Supplementary note: sequence changes in an antibody Fv modelled against a DUF2442 domain-containing protein

The site considered here poses a mixed chemical problem. Greasy side chains (Phe52, Val61, Leu68, Phe83) lie among acidic ones (Glu13, Glu53, Glu59) and the polar Gln57, so a binder must cover apolar surface while also answering negative charge. The target is a DUF2442 domain-containing protein from Phaeodactylibacter sp., and the binder is an antibody Fv. All structures and binding outcomes described here are computed predictions; none has been measured.

Target sequence: MGIPLFLKIASIESIEGYTVRLKFNNGEVRAVDFQQFFSRERKYERTLLEDFEKFSQMEVVNGTLTWLCLGITIKDDQGREGFYAFNIDPRKLYDFGAPGEEVG

Starting Fv, heavy chain then light chain: VH: QVQLVQSGAEVKKPGASVKVSCKASGYTFTDASMSWVRQAPGQGLEWMGVILPNGERRYAQKLQGRVTMTTDTSTSTAYMELRSLRSDDTAVYYCARWPGNKNRVWGQGTTVTVSS VL: DIQMTQSPSSLSASVGDRVTITCRASEDIKLTLSWYQQKPGKAPKLLIYAASYLHTGVPSRFSGSGSGTDFTLTISSLQPEDFATYYCQQSYRGYTFGQGTKLEIK

Computed backbone of the complex, before any changes:
């Protein structure tokens, strides 16, 4: 299967502690160890490393790995607020992850 | 396709315990949290508790001390035990998997009737 | 535990009506809000996740909005199959539900 123009996460295959197996829209599975991928110097990544309940609430939203419980509120120039959830570029997860067997 | 199959209906007397099973198929048991939800006749949905992928548990405050949720990963089965049953524990009990859009699946429900 | 309060508790409406149901969380839950539809004798069916995203196969007449503590489910033109009970559910901490909104034929 060729690499699609926009790499997307299709599904979360498993969560084993901070190691997550992700299936991408090209059919490949990658295992990501978030204890290695995240940095405690970055606020949201530290929060997730310190709170497994929040970490385990990851979801696939629009092909990205997203934590709906974390993010920023930005006001536009008319005072309207929008909430932007913390998410991770699928390409970064794919490139960092180790090849893994499909889980099921 | 993901499926959750629950154990059959139970009739219990007040003071007894009930243990409902929920067998998962079609996916890895550790890929999402498993929640238990109940619904009394004519009433709304009541969240009972959750087992996180790492085995940690969180129970609803109203059920602390009466409920135990466990898993057996070798059989891909989750269990919910409710002790010291009362008549207002009569309900349909569901297991469900959250989060993740692929994993928002409910079991078929298990009717538990508690009558004196 | 986070309390979820729906309004109204019940609603009578006619086919073709626009219906709005609200849900308020007792604390800021960000976007961790889902909407479910339930018909008698059946398990709940997911309609909306992440406050505003339609689940696969859900008709476009359903929409959701909000973040933080205030959320809304809207049905733009009510159909006969939409008469059901609707629940909001938070997943910020635990997975508590609103008390439900029963949508009935006027």
């Amino acid at each position: 299967m060729g690499i699609p123009l926009f790499l997307k996460i299709a599904s979360i295959e498993s969560i084993e502690g901070y190691t997550v197996r992700l299936k991408f829209n090209n059919g490949e599975v990658r295992a990501v160890d978030f204890q290695q991928f995240f940095s405690r110097e970055r606020k949201y990544e530290r929060t997730l490393l310190e709170d497994f309940e929040k970490f385990s609430q990851m979801e696939v939203v629009n092909g990205t790995l997203t934590w709906l419980c974390l993010g920023i509120t930005i006001k536009d120039d008319q005072g309207r607020e929008g909430f932007y959830a913390f998410n991770i570029d699928p390409r970064k997860l794919y490139d960092f992850g180790a090849p893994g067997e499909e889980v099921g | 396709q993901v499926q959750l199959v629950q154990s059959g209906a139970e009739v219990k007397k007040p003071g007894a315990s009930v243990k409902v099973s929920c067998k998962a198929s079609g996916y890895t048991f550790t890929d999402a949290s498993m929640s238990w939800v109940r619904q009394a006749p004519g009433q709304g949905l009541e969240w009972m508790g959750v087992i996180l992928p790492n085995g940690e548990r969180r129970y609803a405050q109203k059920l602390q001390g009466r409920v135990t949720m466990t898993t057996d990963t070798s059989t891909s089965t989750a269990y919910m035990e409710l002790r010291s049953l009362r008549s207002d524990d009569t309900a349909v009990y569901y297991c469900a998997r959250w989060p993740g859009n692929k994993n928002r699946v409910w079991g078929q429900g298990t009717t538990v009737t508690v009558s004196s | 535990d986070i309390q979820m309060t729906q309004s109204p508790s019940s609603l009578s409406a006619s086919v073709g009506d626009r219906v709005t149901i609200t849900c308020r969380a007792s604390e800021d839950i960000k976007l961790t809000l889902s909407w479910y539809q339930q018909k008698p004798g059946k398990a709940p069916k997911l309609l909306i996740y992440a406050a505003s995203y339609l689940h696969t196969g859900v008709p476009s007449r359903f929409s959701g909005s909000g973040s933080g503590t205030d959320f809304t489910l809207t049905i733009s033109s009510l159909q006969p199959e939409d008469f059901a009970t609707y629940y909001c559910q938070q997943s910020y901490r635990g997975y508590t539900f609103g008390q439900g909104t029963k949508l009935e034929i006027k």

Residues are numbered sequentially along each chain. In the starting model, heavy-chain Leu52, Pro53 and Asn54 cover target Phe52, while heavy-chain Arg58 pairs with target Glu53 and heavy-chain Arg104 with target Glu59. Light-chain Lys30, Leu31, Thr32 and Ala50 line the area around target Leu68, Cys69 and Phe83. Each mutant below is compared with the parent, the best design so far.

1. The first mutant carries one light-chain mutation, Ala50 to Val in CDR-L2. It is a far poorer predicted binder, and the parent stays. In the parent, Ala50 rests against target Leu68; with Val, the model no longer settles on a placement. Valine is larger, so crowding at this contact is a possible reason.

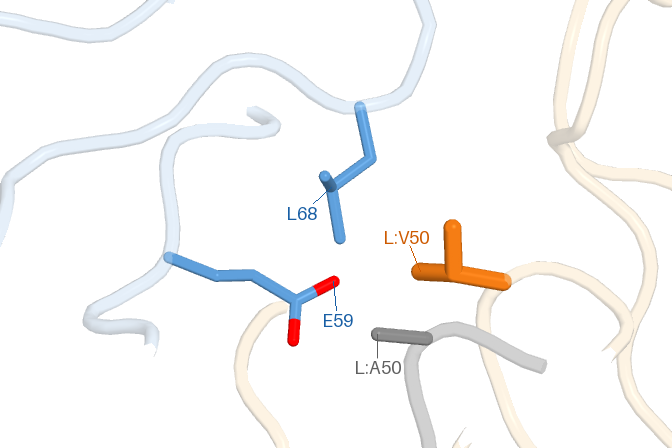
Light-chain Ala50 to Val, with target Glu59 and Leu68; the old side chain is gray, the new one orange and the target blue. Dashes in these pictures mark polar contacts in a single prediction; only those that persist from model to model count as bonds in the text.

2. Three mutations come together: heavy-chain Pro53 to Ser (CDR-H2), heavy-chain Gly100 to Tyr (CDR-H3) and light-chain Leu31 to Trp (CDR-L1). Predicted affinity falls steeply, so the parent is kept. Pro53 had covered target Ile15, Phe52 and Ser56, and Leu31 had covered Leu68 and Phe83, but the mutant's binding pose is uncertain. Two much larger side chains may be hard to fit, though the mutations cannot be separated.

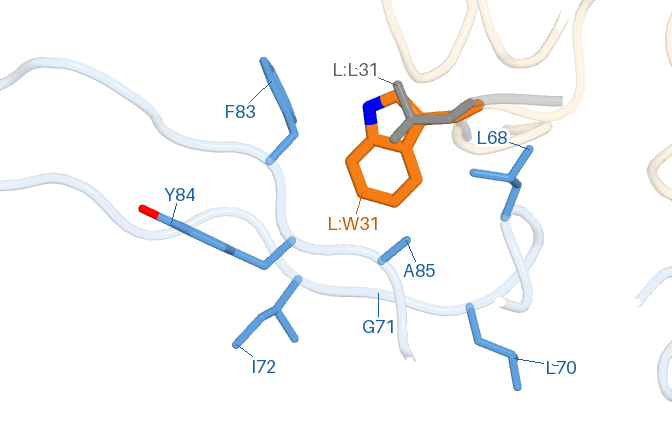
Light-chain Leu31 to Trp, near target Leu68, Phe83 and neighbouring residues.

3. This mutant combines heavy-chain Gly100 to Gln (CDR-H3), light-chain Tyr53 to Gln (CDR-L2) and light-chain Arg93 to Gly (CDR-L3). Predicted affinity is essentially unchanged, and the parent remains. Gln100 gains contact with target Ile12 and Met58, and its side chain hydrogen-bonds the backbone of Ser56. Meanwhile, position 53 gives up its contact with target Val61. The gain and the loss may offset each other.

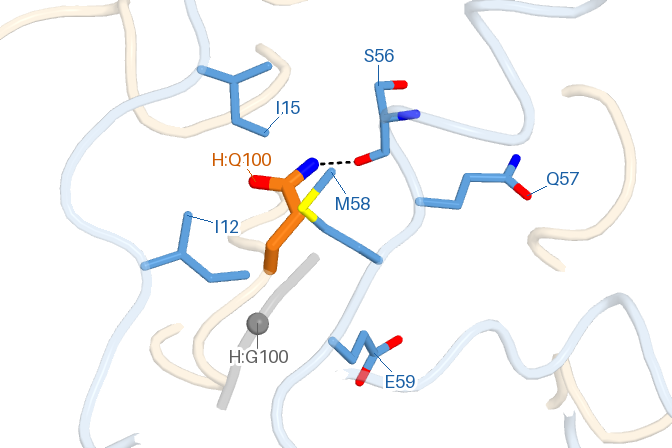
Heavy-chain Gly100 to Gln, with target Ile12, Ser56, Met58 and nearby residues.

4. Here heavy-chain Asp31 becomes Arg (CDR-H1), light-chain Leu31 becomes Asp (CDR-L1) and light-chain Gly94 becomes Leu (CDR-L3). The mutant is a far poorer predicted binder and is set aside. The parent's light-chain Leu31 lies on target Leu68 and Phe83, and its backbone hydrogen-bonds that of Leu68. No reliable pose emerges for the mutant. A charged Asp is probably a poor match for this greasy patch, but the share of each mutation is unknown.

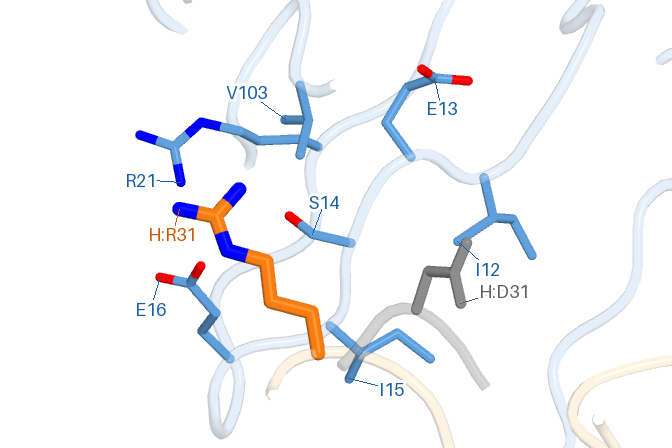
Heavy-chain Asp31 to Arg, laid onto the earlier design's pose, with target Ile12, Glu13, Ser14 and Ile15 among the residues drawn.

5. The next mutant changes heavy-chain Asp31 to Val (CDR-H1), Leu52 to Thr and Arg58 to Met (both CDR-H2). Its predicted affinity drops sharply, leaving the parent in place. In the parent, Leu52 covers target Phe52 and Glu53, and Arg58 forms a salt bridge with Glu53. The mutant's placement is unresolved. Uncharged Met cannot replace that salt bridge, which may contribute to the fall.

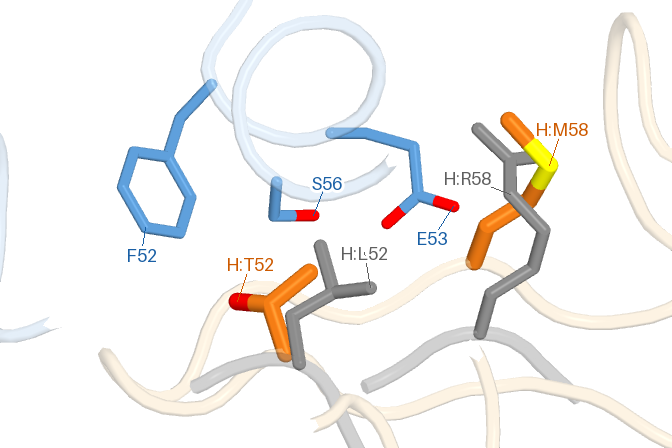
Heavy-chain Leu52 to Thr and Arg58 to Met, with target Phe52, Glu53 and Ser56.

6. A single mutation, heavy-chain Gly100 to Arg in CDR-H3, makes the mutant neither a better nor a poorer predicted binder, so the parent stands. Arg100 reaches target Ile12, touching it and hydrogen-bonding its backbone through the new side chain. At the same time, heavy-chain Pro99 loses its contact with target Gln57. The new contact may simply be paid for by the lost one.

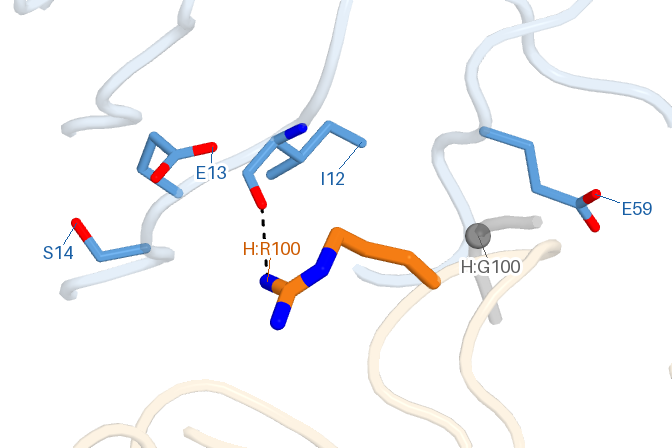
Heavy-chain Gly100 to Arg, with target Ile12, Glu13, Ser14 and Glu59.

7. Heavy-chain Thr30 to Ser (CDR-H1), heavy-chain Arg104 to Lys (CDR-H3) and light-chain Tyr92 to His (CDR-L3) are made together. The result is a poorer predicted binder, and the parent is retained. Lys104 only grazes target Glu59, where Arg104 had formed a salt bridge. His92 still covers target Cys69, but the backbone hydrogen bond from position 92 to Gln57 is gone. These losses fit the fall without showing which matters most.

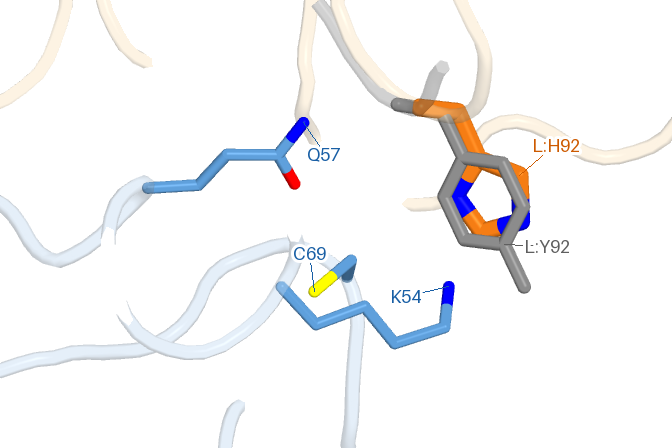
Light-chain Tyr92 to His, with target Lys54, Gln57 and Cys69.

8. Three heavy-chain mutations are combined: Asp31 to Ser (CDR-H1), with Asn101 to Ser and Arg104 to Asp (both CDR-H3). Predicted affinity rises by a large margin, and this mutant becomes the parent. Ser31 now rests on target Glu13, and Ser101 hydrogen-bonds Glu59 through both backbone and side chain. Asp104 has no lasting target contact, but heavy-chain Lys102 gains a salt bridge with Glu59. Removing a negative charge beside Glu13 may help; the contributions remain unseparated.

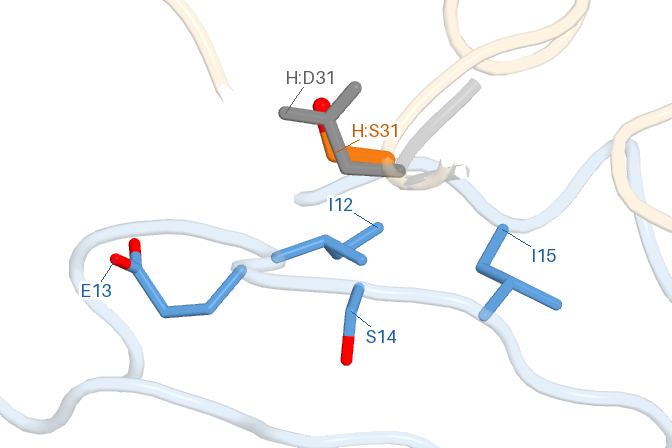
Heavy-chain Asp31 to Ser, with target Ile12, Glu13, Ser14 and Ile15.

9. In this mutant, heavy-chain Arg58 in CDR-H2 is replaced by Lys. Predicted affinity holds level, and the parent is not replaced. Lys58 keeps both the packing and the salt bridge that Arg58 makes with target Glu53. The likely reason for the tie is that either side chain supplies the positive charge this acid calls for.

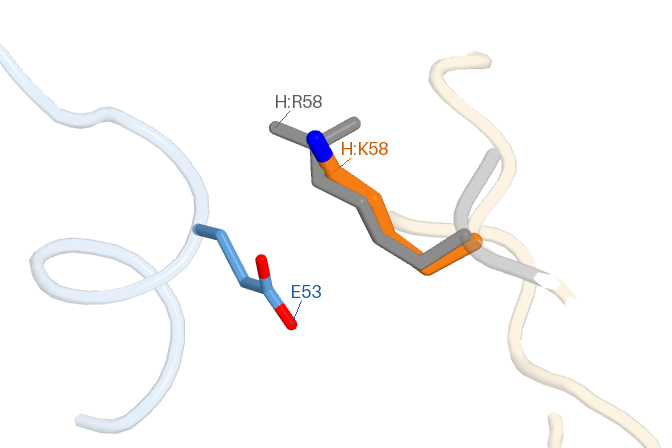
Heavy-chain Arg58 to Lys, with target Glu53.

10. Heavy-chain Pro99 to Asn, in CDR-H3, is tested alone. The mutant is predicted to bind about as well as the parent, which is kept. Both residues make only slight contact with target Glu59. Elsewhere, heavy-chain Thr28 gains a hydrogen bond to the backbone of target Val103, and light-chain Tyr95 gains contact with Glu53. The contacts do not explain why these gains bring no predicted benefit.

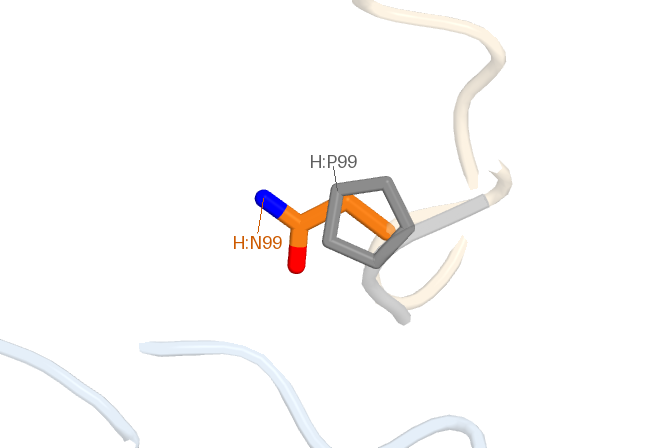
Heavy-chain Pro99 to Asn, with no target residue close enough to be drawn.

11. The single mutation here is heavy-chain Asn54 to Phe, in CDR-H2. The mutant is a far poorer predicted binder, and the parent carries on. Asn54 sits against target Phe52, whereas Phe54 turns to target Glu16 and Gly17. Heavy-chain Glu56 also loses its contact with Phe52. The large aromatic ring probably does not fit where Asn did, leaving Phe52 less well covered.

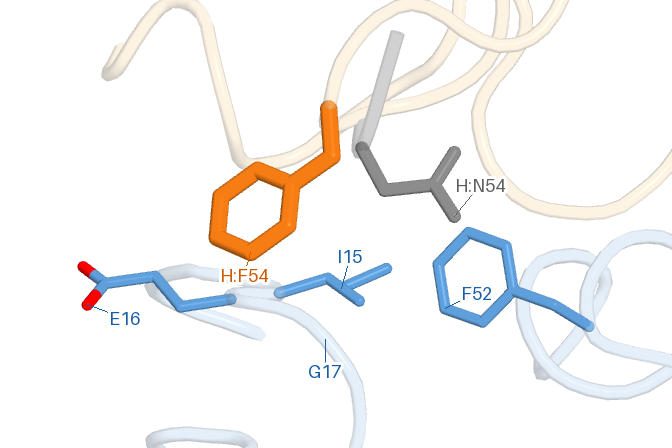
Heavy-chain Asn54 to Phe, with target Ile15, Glu16, Gly17 and Phe52.

12. Heavy-chain Leu52 to Asn and Pro53 to Arg (both CDR-H2) are joined by light-chain Tyr92 to Arg (CDR-L3). Predicted affinity falls heavily, so the parent is unchanged. Asn52 has no steady contact, whereas Leu52 covers target Phe52 and Glu53. Arg53 makes only glancing contacts, and light-chain Tyr53 loses its hydrogen bond to Asn62. Replacing greasy Leu with polar Asn beside Phe52 is a plausible cause, though not an isolated one.

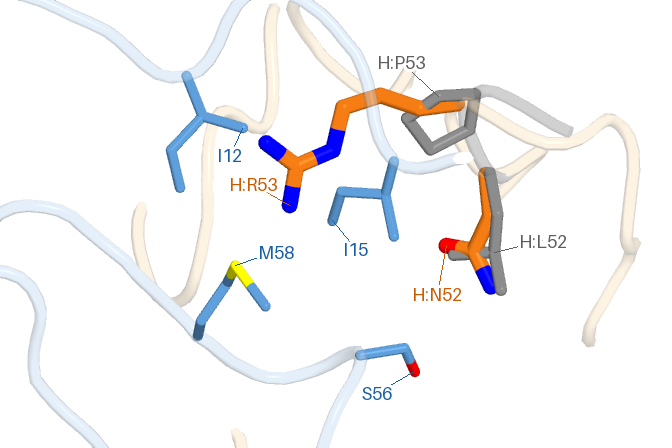
Heavy-chain Leu52 to Asn and Pro53 to Arg, the old binder laid onto the new pose, with target Ile12, Ile15, Ser56 and Met58.

13. The next three mutations are heavy-chain Arg58 to Pro (CDR-H2), light-chain Leu31 to Tyr (CDR-L1) and light-chain Tyr95 to Val (CDR-L3). Together they give a far poorer predicted binder, and the parent remains. Arg58 pairs with target Glu53, Leu31 covers Leu68 and Phe83, and Tyr95 hydrogen-bonds Glu53 and Gln57. The mutant has no dependable pose. Pro has no charge to offer Glu53, which may be part of the problem.

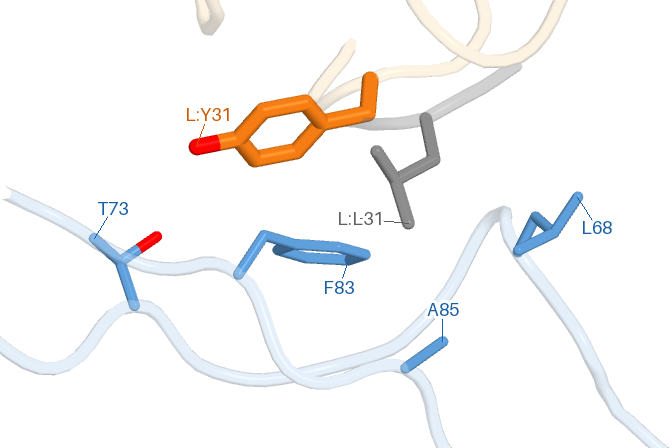
Light-chain Leu31 to Tyr, with target Leu68, Thr73, Phe83 and Ala85.

14. Heavy-chain Ser101 in CDR-H3 is mutated to Asn, the residue found there in the starting design. The mutant is a better predicted binder and becomes the parent. Asn101 keeps hydrogen bonds to target Glu59, adds others to Gln57, including its backbone, and touches Leu68. Heavy-chain Glu56 loses its contact with Phe52. Asn's longer polar side chain probably reaches more partners than Ser's.

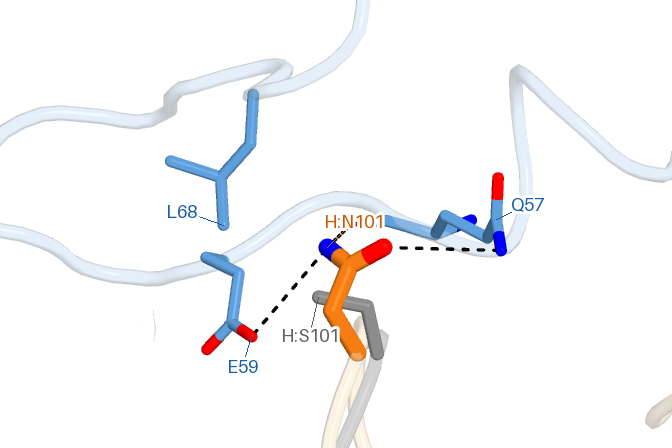
Heavy-chain Ser101 to Asn, with target Gln57, Glu59 and Leu68.

15. This mutant has heavy-chain Thr30 to Trp (CDR-H1), light-chain Lys30 to Tyr (CDR-L1) and light-chain Tyr95 to His (CDR-L3). Its predicted affinity is much lower, and the parent is kept. The parent's Thr30 pairs backbone to backbone with target Ile15, Lys30 lies on Cys69 and Phe83, and Tyr95 hydrogen-bonds Glu53 and Gln57. The mutant cannot be placed with confidence. Trp is far bulkier than Thr and may disturb the close approach to Ile15.

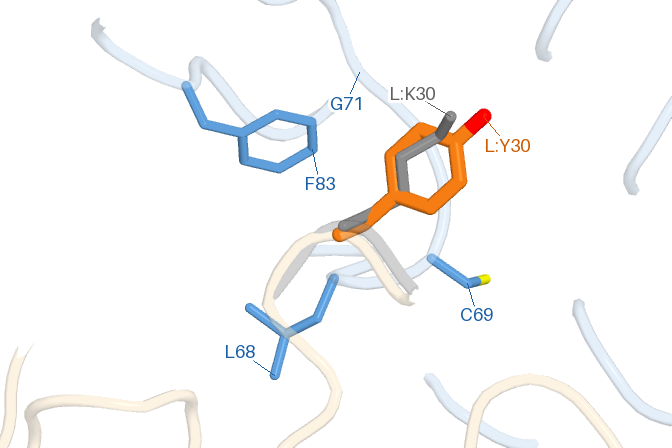
Light-chain Lys30 to Tyr, with target Leu68, Cys69, Gly71 and Phe83.

16. One light-chain mutation, Ser91 to Ala in CDR-L3, leaves predicted affinity about where it was, and the parent stays. The hydrogen bond from position 91 to target Gln57 survives because it comes from the binder's backbone. Heavy-chain Asn101 trades its hydrogen bond to Glu59 for simple packing. The Ser hydroxyl therefore appears to add little.

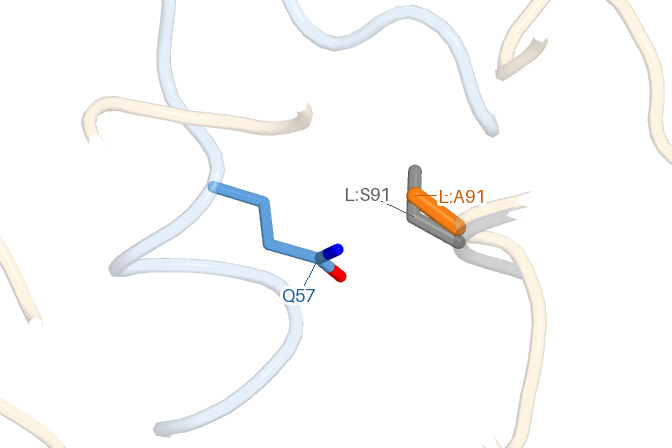
Light-chain Ser91 to Ala, with target Gln57.

17. Heavy-chain Ser31 to Leu (CDR-H1) is combined with light-chain Ser91 to Phe and Tyr95 to Val (both CDR-L3). The mutant is a much poorer predicted binder, and the parent is not displaced. Ser31 rests on target Glu13, Ser91 hydrogen-bonds Gln57 through its backbone, and Tyr95 hydrogen-bonds Glu53 and Gln57. The mutant's pose is unclear. Val cannot make Tyr95's side-chain hydrogen bonds, one possible reason among three mutations.

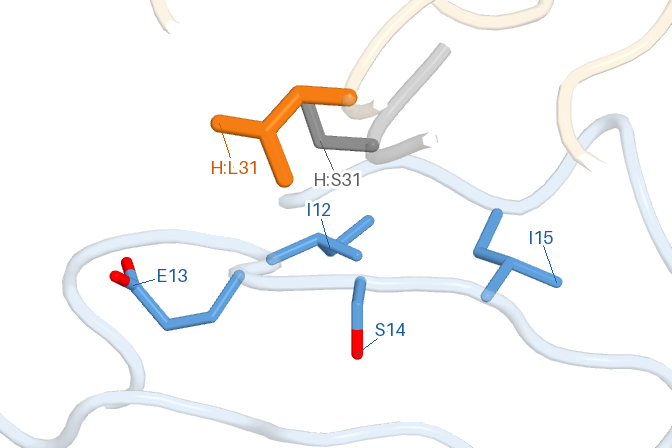
Heavy-chain Ser31 to Leu, with target Ile12, Glu13, Ser14 and Ile15.

18. Light-chain Tyr53 in CDR-L2 is changed to His. Predicted affinity shows no real change, so the parent is retained. Tyr53 covers target Val61 and hydrogen-bonds Asn62, while the smaller His53 only brushes both. These contacts seem to contribute little to the predicted outcome.

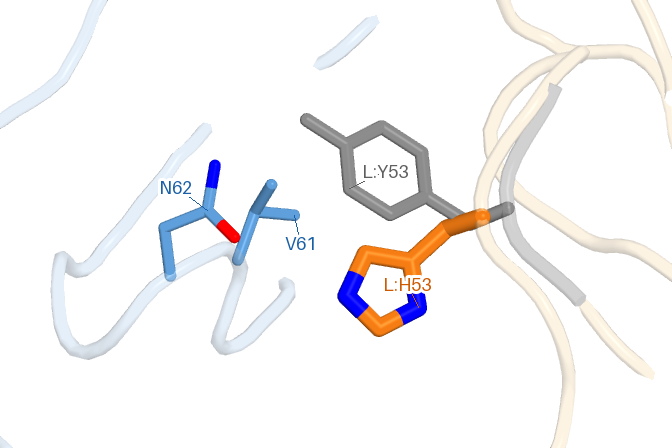
Light-chain Tyr53 to His, with target Val61 and Asn62.

The best predicted design is therefore the mutant from paragraph 14. It differs from the starting Fv only by heavy-chain Asp31 to Ser and Arg104 to Asp, and is a far better predicted binder.

Final Fv, heavy chain then light chain: VH: QVQLVQSGAEVKKPGASVKVSCKASGYTFTSASMSWVRQAPGQGLEWMGVILPNGERRYAQKLQGRVTMTTDTSTSTAYMELRSLRSDDTAVYYCARWPGNKNDVWGQGTTVTVSS VL: DIQMTQSPSSLSASVGDRVTITCRASEDIKLTLSWYQQKPGKAPKLLIYAASYLHTGVPSRFSGSGSGTDFTLTISSLQPEDFATYYCQQSYRGYTFGQGTKLEIK

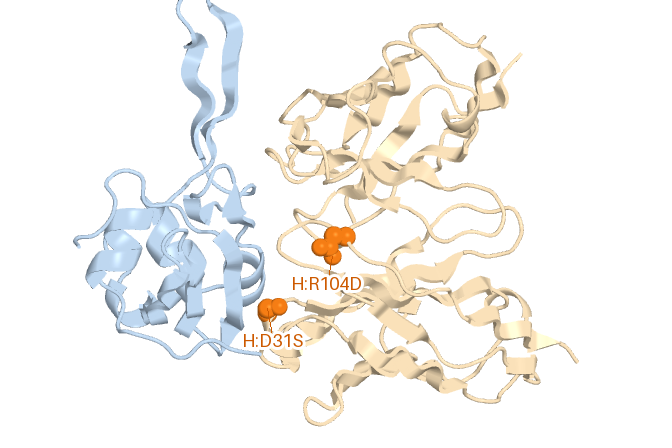
The whole final complex, with the target pale blue, the binder pale orange and the side chains that differ from the start shown as orange spheres.

For this target, the predictions favor a heavy chain that covers Phe52 and answers the nearby acids. At position 58, a positive side chain suits Glu53: Arg and Lys rank alike, while Met and Pro appear only in failed combinations. Position 54 favors a compact polar Asn over Phe, the clearest warning against bulk here. Leu52 and Pro53 are best kept, although their replacements were never tested alone.

In CDR-H3, Asn101 is favored over Ser for its hydrogen bonds to Gln57 and Glu59, and Lys102 supplies charge to Glu59. Ser31 and Asp104 are favored as a pair over the original Asp31 and Arg104, but their separate effects are unknown. Positions 99 and 100 tolerate some change without predicted benefit.

On the light chain, a small Ala50 is favored beside Leu68; even Val is predicted to be costly. Apolar Leu31 suits Leu68 and Phe83, with Trp, Asp and Tyr all found in failed combinations. Tyr95 is worth keeping for its hydrogen bonds to Glu53 and Gln57, again without an isolated test. Position 91 accepts Ala because its backbone makes the contact, and position 53 tolerates His. What to avoid, above all, is added bulk at tightly packed positions and the loss of positive charge facing Glu53.